Client: The target is cytidine deaminase, with this sequence: MDSDRDLFEIAKRALGNAYAPYSRFRVGAAVLTREGNVYSGCNVENSSYGLTVCAERNAVFKAISEGARAFDTLALVSESSHPVSPCGACLQVLSEFTPALRILLCTPDGIRRTTTLSELLPDAFGPDDLPR

The starting nanobody, numbered sequentially like the target, is: QLQLVESGGGLVQAGGSMRLSCAASGTISDYYFGWHRQAPGKQRELVARILFSLTGYDDSVKGRFTISRDNTKNTVYLQMNSLKVEDTAVYYCAAKDFGPDFGPTIEYDYWGQGTQVTVSS

In silico complex, binder last:
């Protein structure tokens, strides 16, 4: 899809802004909202590793700050020889908003795998699991 | 500094069509573009926006206007169909560099001088 390639290119550009002095592993992300808007992000590491924020969370949080609540597709570009999936914490954050999110797992050379959030995190804990 | 020059405006009867062009002074492939318009006594409003192949439109023009770009000619276009008297305005081309986000609340860095579009009944 033309939008998938555009999303990949936006995520790849965001990768260039990554702050990853500790892992030296740069990641860029771009998320397409239900409204057709796109927001990008990169990983921002911290010397206290638990305070590191991944690229996909930075992209989604920017979109949420602009009023988005539902997403269509996430592109994730890892500066590596093979695509890397979001970690479990990032998958949980993404599932809060869009359990059926499409995910493009990419390297700088292109889109390598198209999957879904539900495939990567089956039976995710969500808002419907909380007492009312 | 990217310079933008609009052309293609003029007088057209309601129901007619018109194509605006925005010629850029340099390579446009990495720029976010928006067409804006300002009617007499009104605030300037965003009409259409484009980044790569991604497009967005104001509800008042959706289905009637089409934004497009030709990177080989460094030109952005606005095709306006089924024109209405309320489309009468000065139309401005605007661009923003280094902004890969694609949303409705972008502040543009570069502006053209505008081209008048007048739709008569």
């Amino acid at each position: 899809m033309d939008s998938d390639r555009d999303l990949f290119e936006i995520a790849k550009r965001a990768l260039g802004n990554a702050y990853a002095p500790y892992s030296r592993f740069r990641v860029g992300a771009a998320v397409l909202t239900r409204e057709g808007n796109v927001y990008s992000g990169c990983n921002v590491e911290n010397s206290s590793y638990g305070l590191t924020v991944c690229a996909e969370r930075n992209a989604v949080f920017k979109a949420i700050s602009e009023g988005a609540r539902a997403f269509d597709t996430l592109a994730l570009v890892s500066e590596s020889s093979h695509p890397v999936s979001p970690c479990g914490a990032c998958l949980q954050v993404l599932s809060e908003f869009t359990p059926a999110l499409r995910i493009l797992l990419c390297t700088p050379d292109g889109i390598r795998r198209t999957t879904t959030l539900s495939e990567l995190l089956p039976d995710a804990f969500g808002p419907d699991d909380l007492p009312r | 500094q990217l310079q933008l020059v609009e052309s293609g405006g003029g007088l057209v009867q309601a129901g007619g069509s018109m194509r605006l062009s925005c010629a850029a002074s340099g390579t446009i492939s990495d720029y976010y573009f928006g067409w804006h318009r300002q009617a007499p006594g009104k605030q300037r409003e965003l009409v259409a926006r484009i980044l790569f192949s991604l497009t967005g439109y104001d509800d008042s023009v959706k289905g009637r206007f089409t934004i497009s770009r030709d990177n080989t000619k460094n030109t952005v276009y606005l095709q306006m169909n089924s024109l209405k008297v309320e489309d009468t305005a000065v139309y401005y081309c605007a661009a923003k560099d280094f902004g890969p986000d694609f949303g409705p609340t972008i502040e543009y860095d570069y502006w053209g001088q505008g081209t008048q579009v007048t739709v008569s009944s």

Consultant: All structures and outcomes here are predictions about the interface, and none has been checked by experiment.

Client: What does F102Y do in the binder's CDR3?

Consultant: Phe102 rests against the target's Val38, and their backbones share a hydrogen bond. The mutation is predicted to be damaging. No reliable pose emerges for the tyrosine design, so contacts cannot explain the cost of the added hydroxyl.

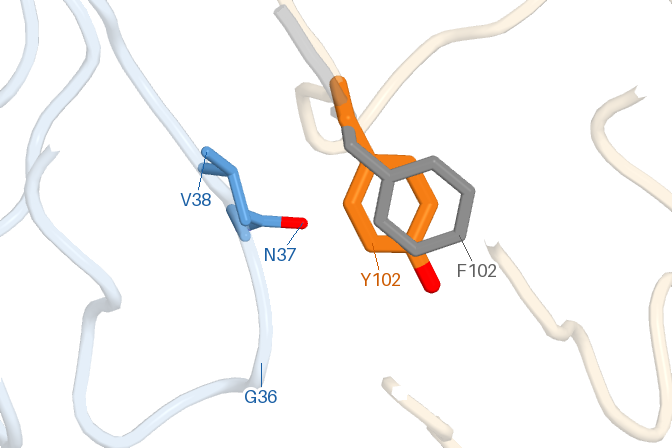
F102Y near the target's Gly36, Asn37 and Val38, with the old side chain gray, the new one orange and target residues blue. The close-ups each come from a single predicted structure, whose polar contacts are dashed; the discussion ignores those that don't recur across predictions.

Client: And D101N, next door?

Consultant: Asp101 touches the target's Tyr39, hydrogen-bonds to its Ser40 and forms a salt bridge with its Lys62. Asparagine is predicted to be damaging, and the binder's placement becomes uncertain. Since the amide keeps roughly the same shape, the missing negative charge is the likely cause.

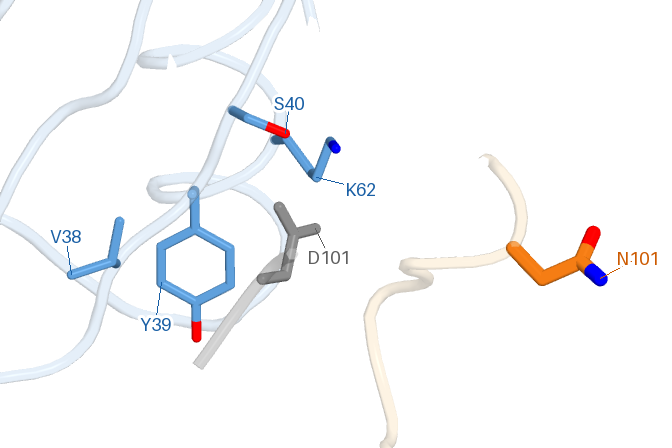
D101N laid onto the earlier pose, with the target's Val38, Tyr39, Ser40 and Lys62.

Client: What about L54F in CDR2?

Consultant: Leu54 contacts only Asp6 on the target. This mutation is predicted to be advantageous and enters the working design. The ring reaches the target's helical Ser3, Asp6, Leu7 and Ile10, plus Leu32 and Val38 on its strands. Covering this largely hydrophobic patch probably outweighs the loss of a hydrogen bond from binder Thr105 to target Glu66.

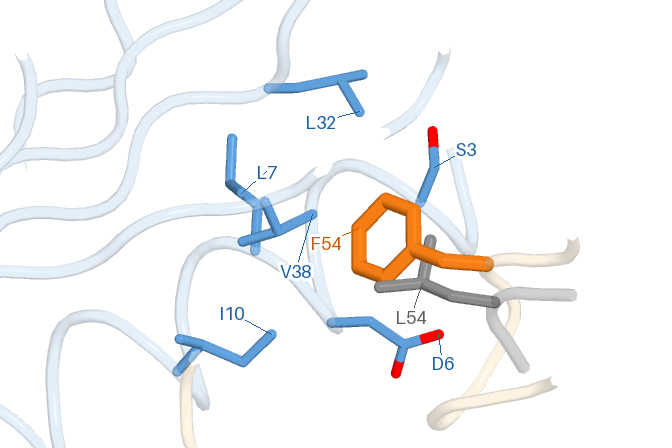
L54F with the target's Ser3, Asp6, Leu7, Ile10, Leu32 and Val38.

Client: How does F54I compare with that?

Consultant: It replaces the ring spanning helix and strands, and the predicted effect is damaging. Isoleucine keeps the target's Ser3, Asp6 and Val38 but loses Leu7, Ile10 and Leu32. Target Ser40 also trades a hydrogen bond with binder Asp101 for a backbone one with binder Pro100. Hydrophobicity without the ring's reach seems insufficient, so Phe54 stays.

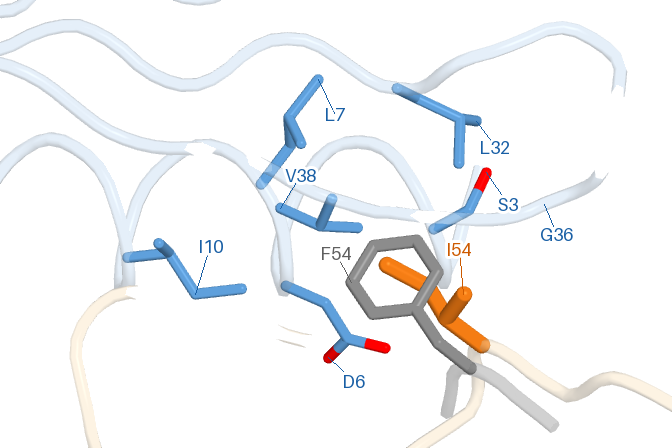
F54I with the target's Ser3, Asp6, Leu7, Ile10, Leu32, Gly36 and Val38.

Client: And F52L, also in CDR2?

Consultant: Phe52 lies against Asp6 and Ile10 of the target helix. Leucine is predicted to be tolerated, with no clear gain, so the working design keeps phenylalanine. Both contacts persist, suggesting that they do not require an aromatic ring.

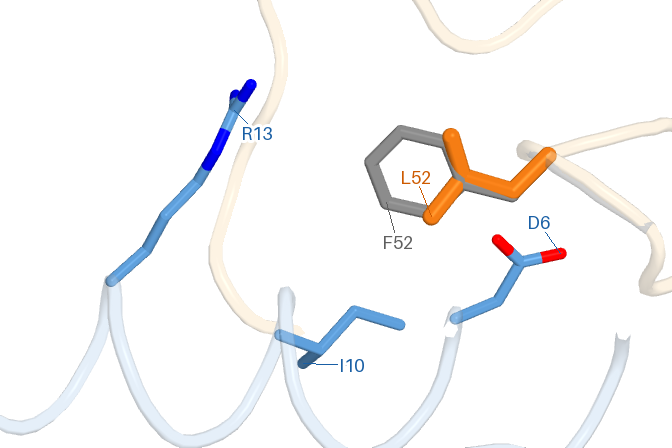
F52L beside the target's Asp6, Ile10 and Arg13.

Client: What happens with R49S?

Consultant: Arg49, in CDR2, hydrogen-bonds to Asn37 on a target strand. The prediction is severely damaging, with no dependable pose. Serine can form hydrogen bonds too, but it is uncharged and may be too short to reach.

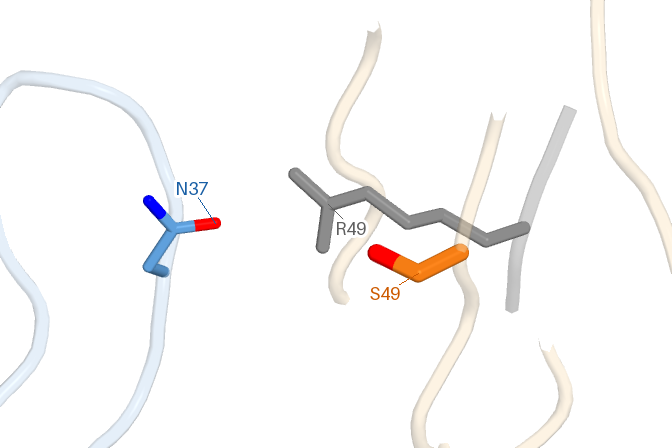
R49S beside the target's Asn37.

Client: What about F102V?

Consultant: Phe102 has both packing and a backbone hydrogen bond with the target's Val38. Valine is predicted to be damaging. Yet it keeps both interactions, and binder Leu51 gains contact with target Ile10. The contacts do not explain this result, though a smaller side chain may bury less surface.

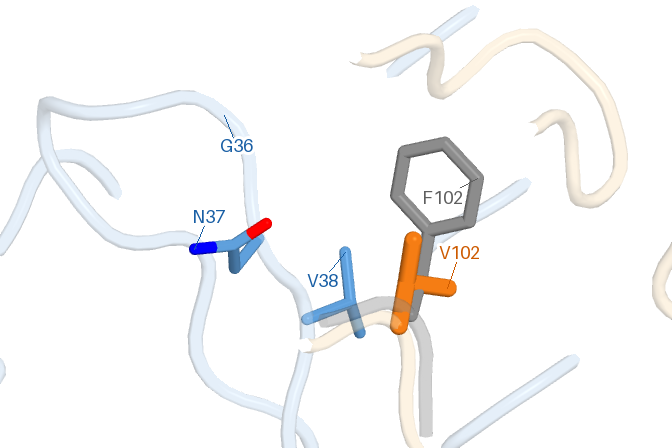
F102V with the target's Gly36, Asn37 and Val38.

Client: How does R49L fare?

Consultant: It removes the arginine that bonds to the target's Asn37, and is predicted to be strongly damaging. The design cannot be placed with confidence. Leucine offers more bulk than serine but no polar group, which plausibly makes it a poor partner for an amide.

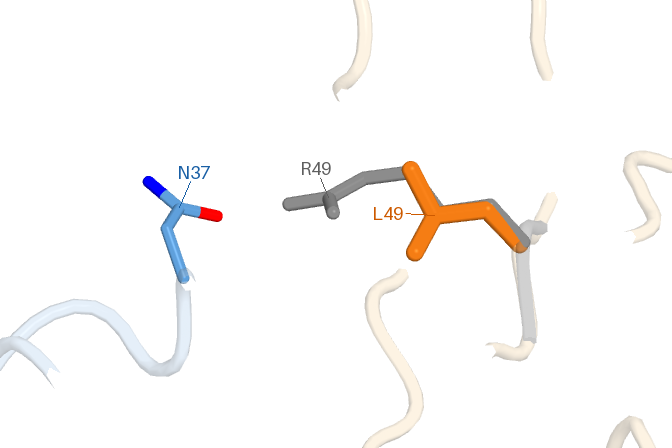
R49L laid onto the earlier pose, beside the target's Asn37.

Client: And G103S in CDR3?

Consultant: Gly103 only grazes the target's Asn37 and Tyr39. Serine is predicted to be advantageous, so it joins Phe54 in the working design. It settles against target Tyr39, probably adding a little buried surface, and it may also make the loop less flexible.

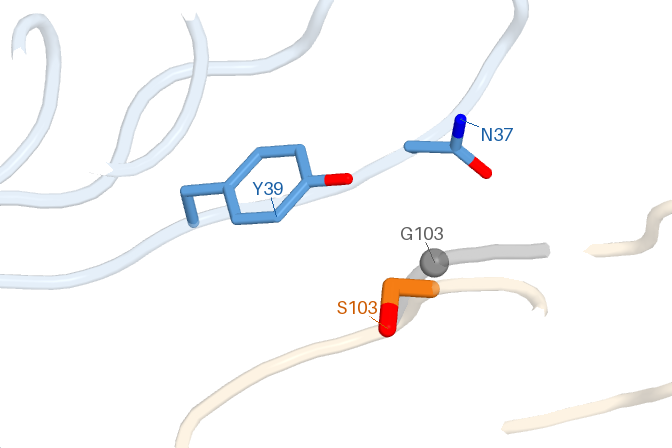
G103S with the target's Asn37 and Tyr39.

Client: What does F98L do in the same loop?

Consultant: Phe98 leans on the target's Arg13. The mutation is predicted to be damaging. Leucine keeps that contact and adds a backbone hydrogen bond to it, while binder Leu51 and Pro100 gain packing. However, binder Asp101 loses its contact with target Tyr39 and its hydrogen bonds to target Ser40, which may matter more than the gains.

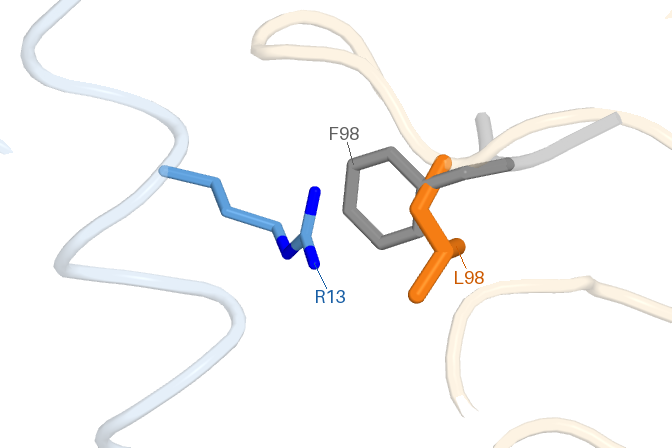
F98L beside the target's Arg13.

Client: What about R49F?

Consultant: Here a ring replaces the arginine that reaches the target's Asn37. A heavily damaging effect is predicted, and no trustworthy pose results. Size alone apparently cannot substitute for arginine's charged, hydrogen-bonding tip.

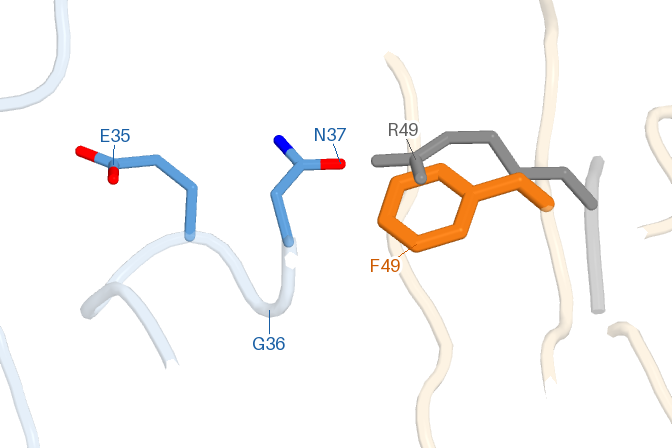
R49F with the target's Glu35, Gly36 and Asn37.

Client: And F102Y, now with Phe54 and Ser103 in the binder?

Consultant: Phe102 still pairs with the target's Val38, and tyrosine is again predicted to be damaging. It touches Val38 but loses the backbone hydrogen bond, while binder Asp101 loses target Tyr39 and the Ser40 backbone. Binder Leu51 and Phe98 pick up target Ile10, and binder Ser103 bonds to target Glu66, but these seem not to repay the disruption along the strand.

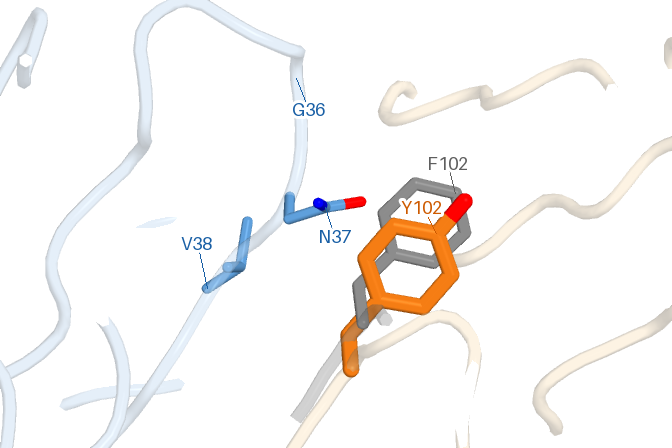
F102Y beside the target's Gly36, Asn37 and Val38.

Client: How about R49I?

Consultant: Arg49's partner is still the target's Asn37. Isoleucine is predicted to be severely damaging and leaves the pose unresolved. Like the other replacements, it lacks arginine's combination of length, charge and hydrogen-bond donors, though which feature matters most is unclear.

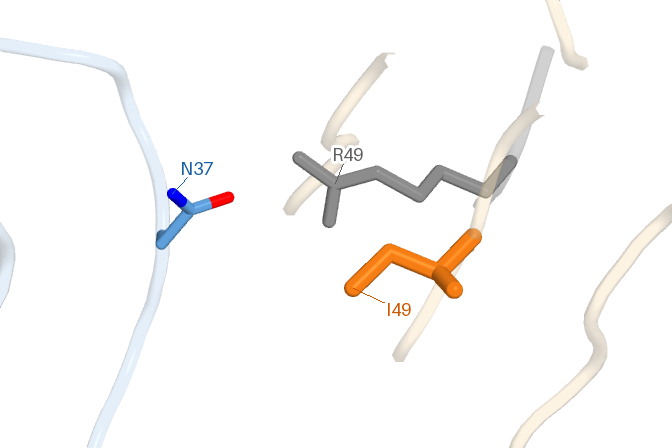
R49I beside the target's Asn37.

Client: What does F52L do with the binder's Ser103 present?

Consultant: Phe52 still sits on the target's Asp6 and Ile10. This time leucine is predicted to be advantageous, and the working design takes it on. It touches the same residues, while binder Pro100 loses a backbone hydrogen bond to target Ser40, so the contacts do not explain the gain. The earlier neutral result suggests that the effect depends on the surrounding sequence.

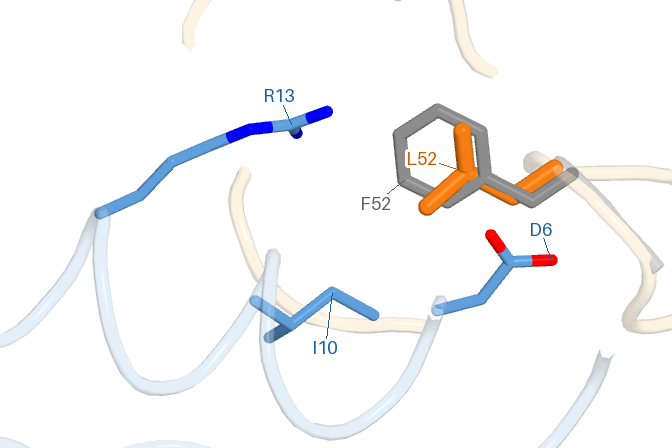
F52L with the target's Asp6, Ile10 and Arg13.

Client: And F98L on this working design?

Consultant: Phe98 now has no consistent contact with the target. The mutation is predicted to be strongly damaging. Leucine touches target Arg13 and binder Pro100 regains its bond to target Ser40, but binder Thr105 loses its bond to target Glu66, which the working design had recovered. Both F98L designs disturb other CDR3 contacts, so the ring may support the loop's shape.

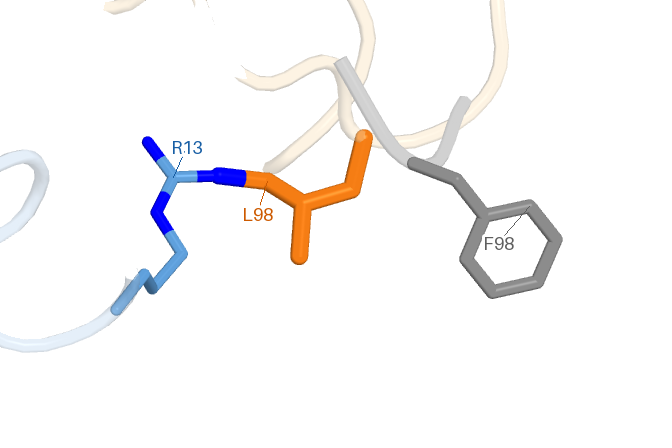
F98L next to the target's Arg13.

Client: Which design is best overall?

Consultant: F52L/L54F/G103S is predicted to be far better than the start, with moderate confidence in its interface. Its sequence is: QLQLVESGGGLVQAGGSMRLSCAASGTISDYYFGWHRQAPGKQRELVARILLSFTGYDDSVKGRFTISRDNTKNTVYLQMNSLKVEDTAVYYCAAKDFGPDFSPTIEYDYWGQGTQVTVSS

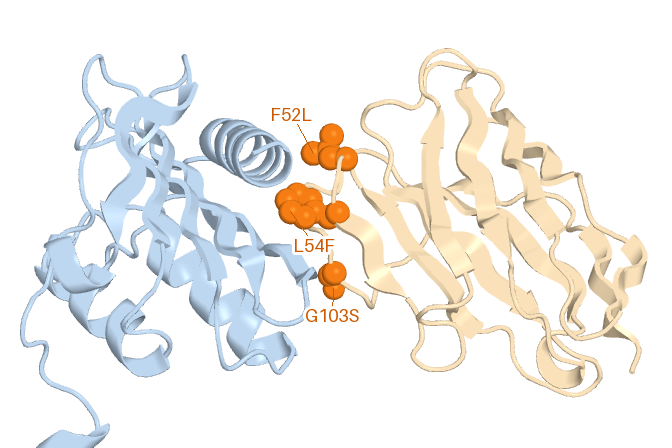
The final complex, with the target pale blue, the binder pale orange and the side chains changed by F52L/L54F/G103S as orange spheres.

Client: So what does this target want from a binder?

Consultant: In CDR2, the predictions favor a broad hydrophobic ring at 54, bridging the target's helix and strands, and leucine at 52 against its Asp6 and Ile10. They strongly favor arginine at 49, facing target Asn37. Binder Asp30 and Ser53 add polar links to target Arg13 and Asp6 respectively, though neither is varied here.

In CDR3, they favor a negative charge at 101 for the target's Ser40 and Lys62, phenylalanine at 102 along its Val38, and serine at 103 against its Tyr39. They also favor keeping phenylalanine at 98, even where it makes no steady contact. They disfavor short or nonpolar replacements at 49, aliphatic residues at 54, leucine at 98, asparagine at 101, and tyrosine or valine at 102. Extra contacts appear to be a poor trade when they cost CDR3 its hydrogen bonds to the target strand.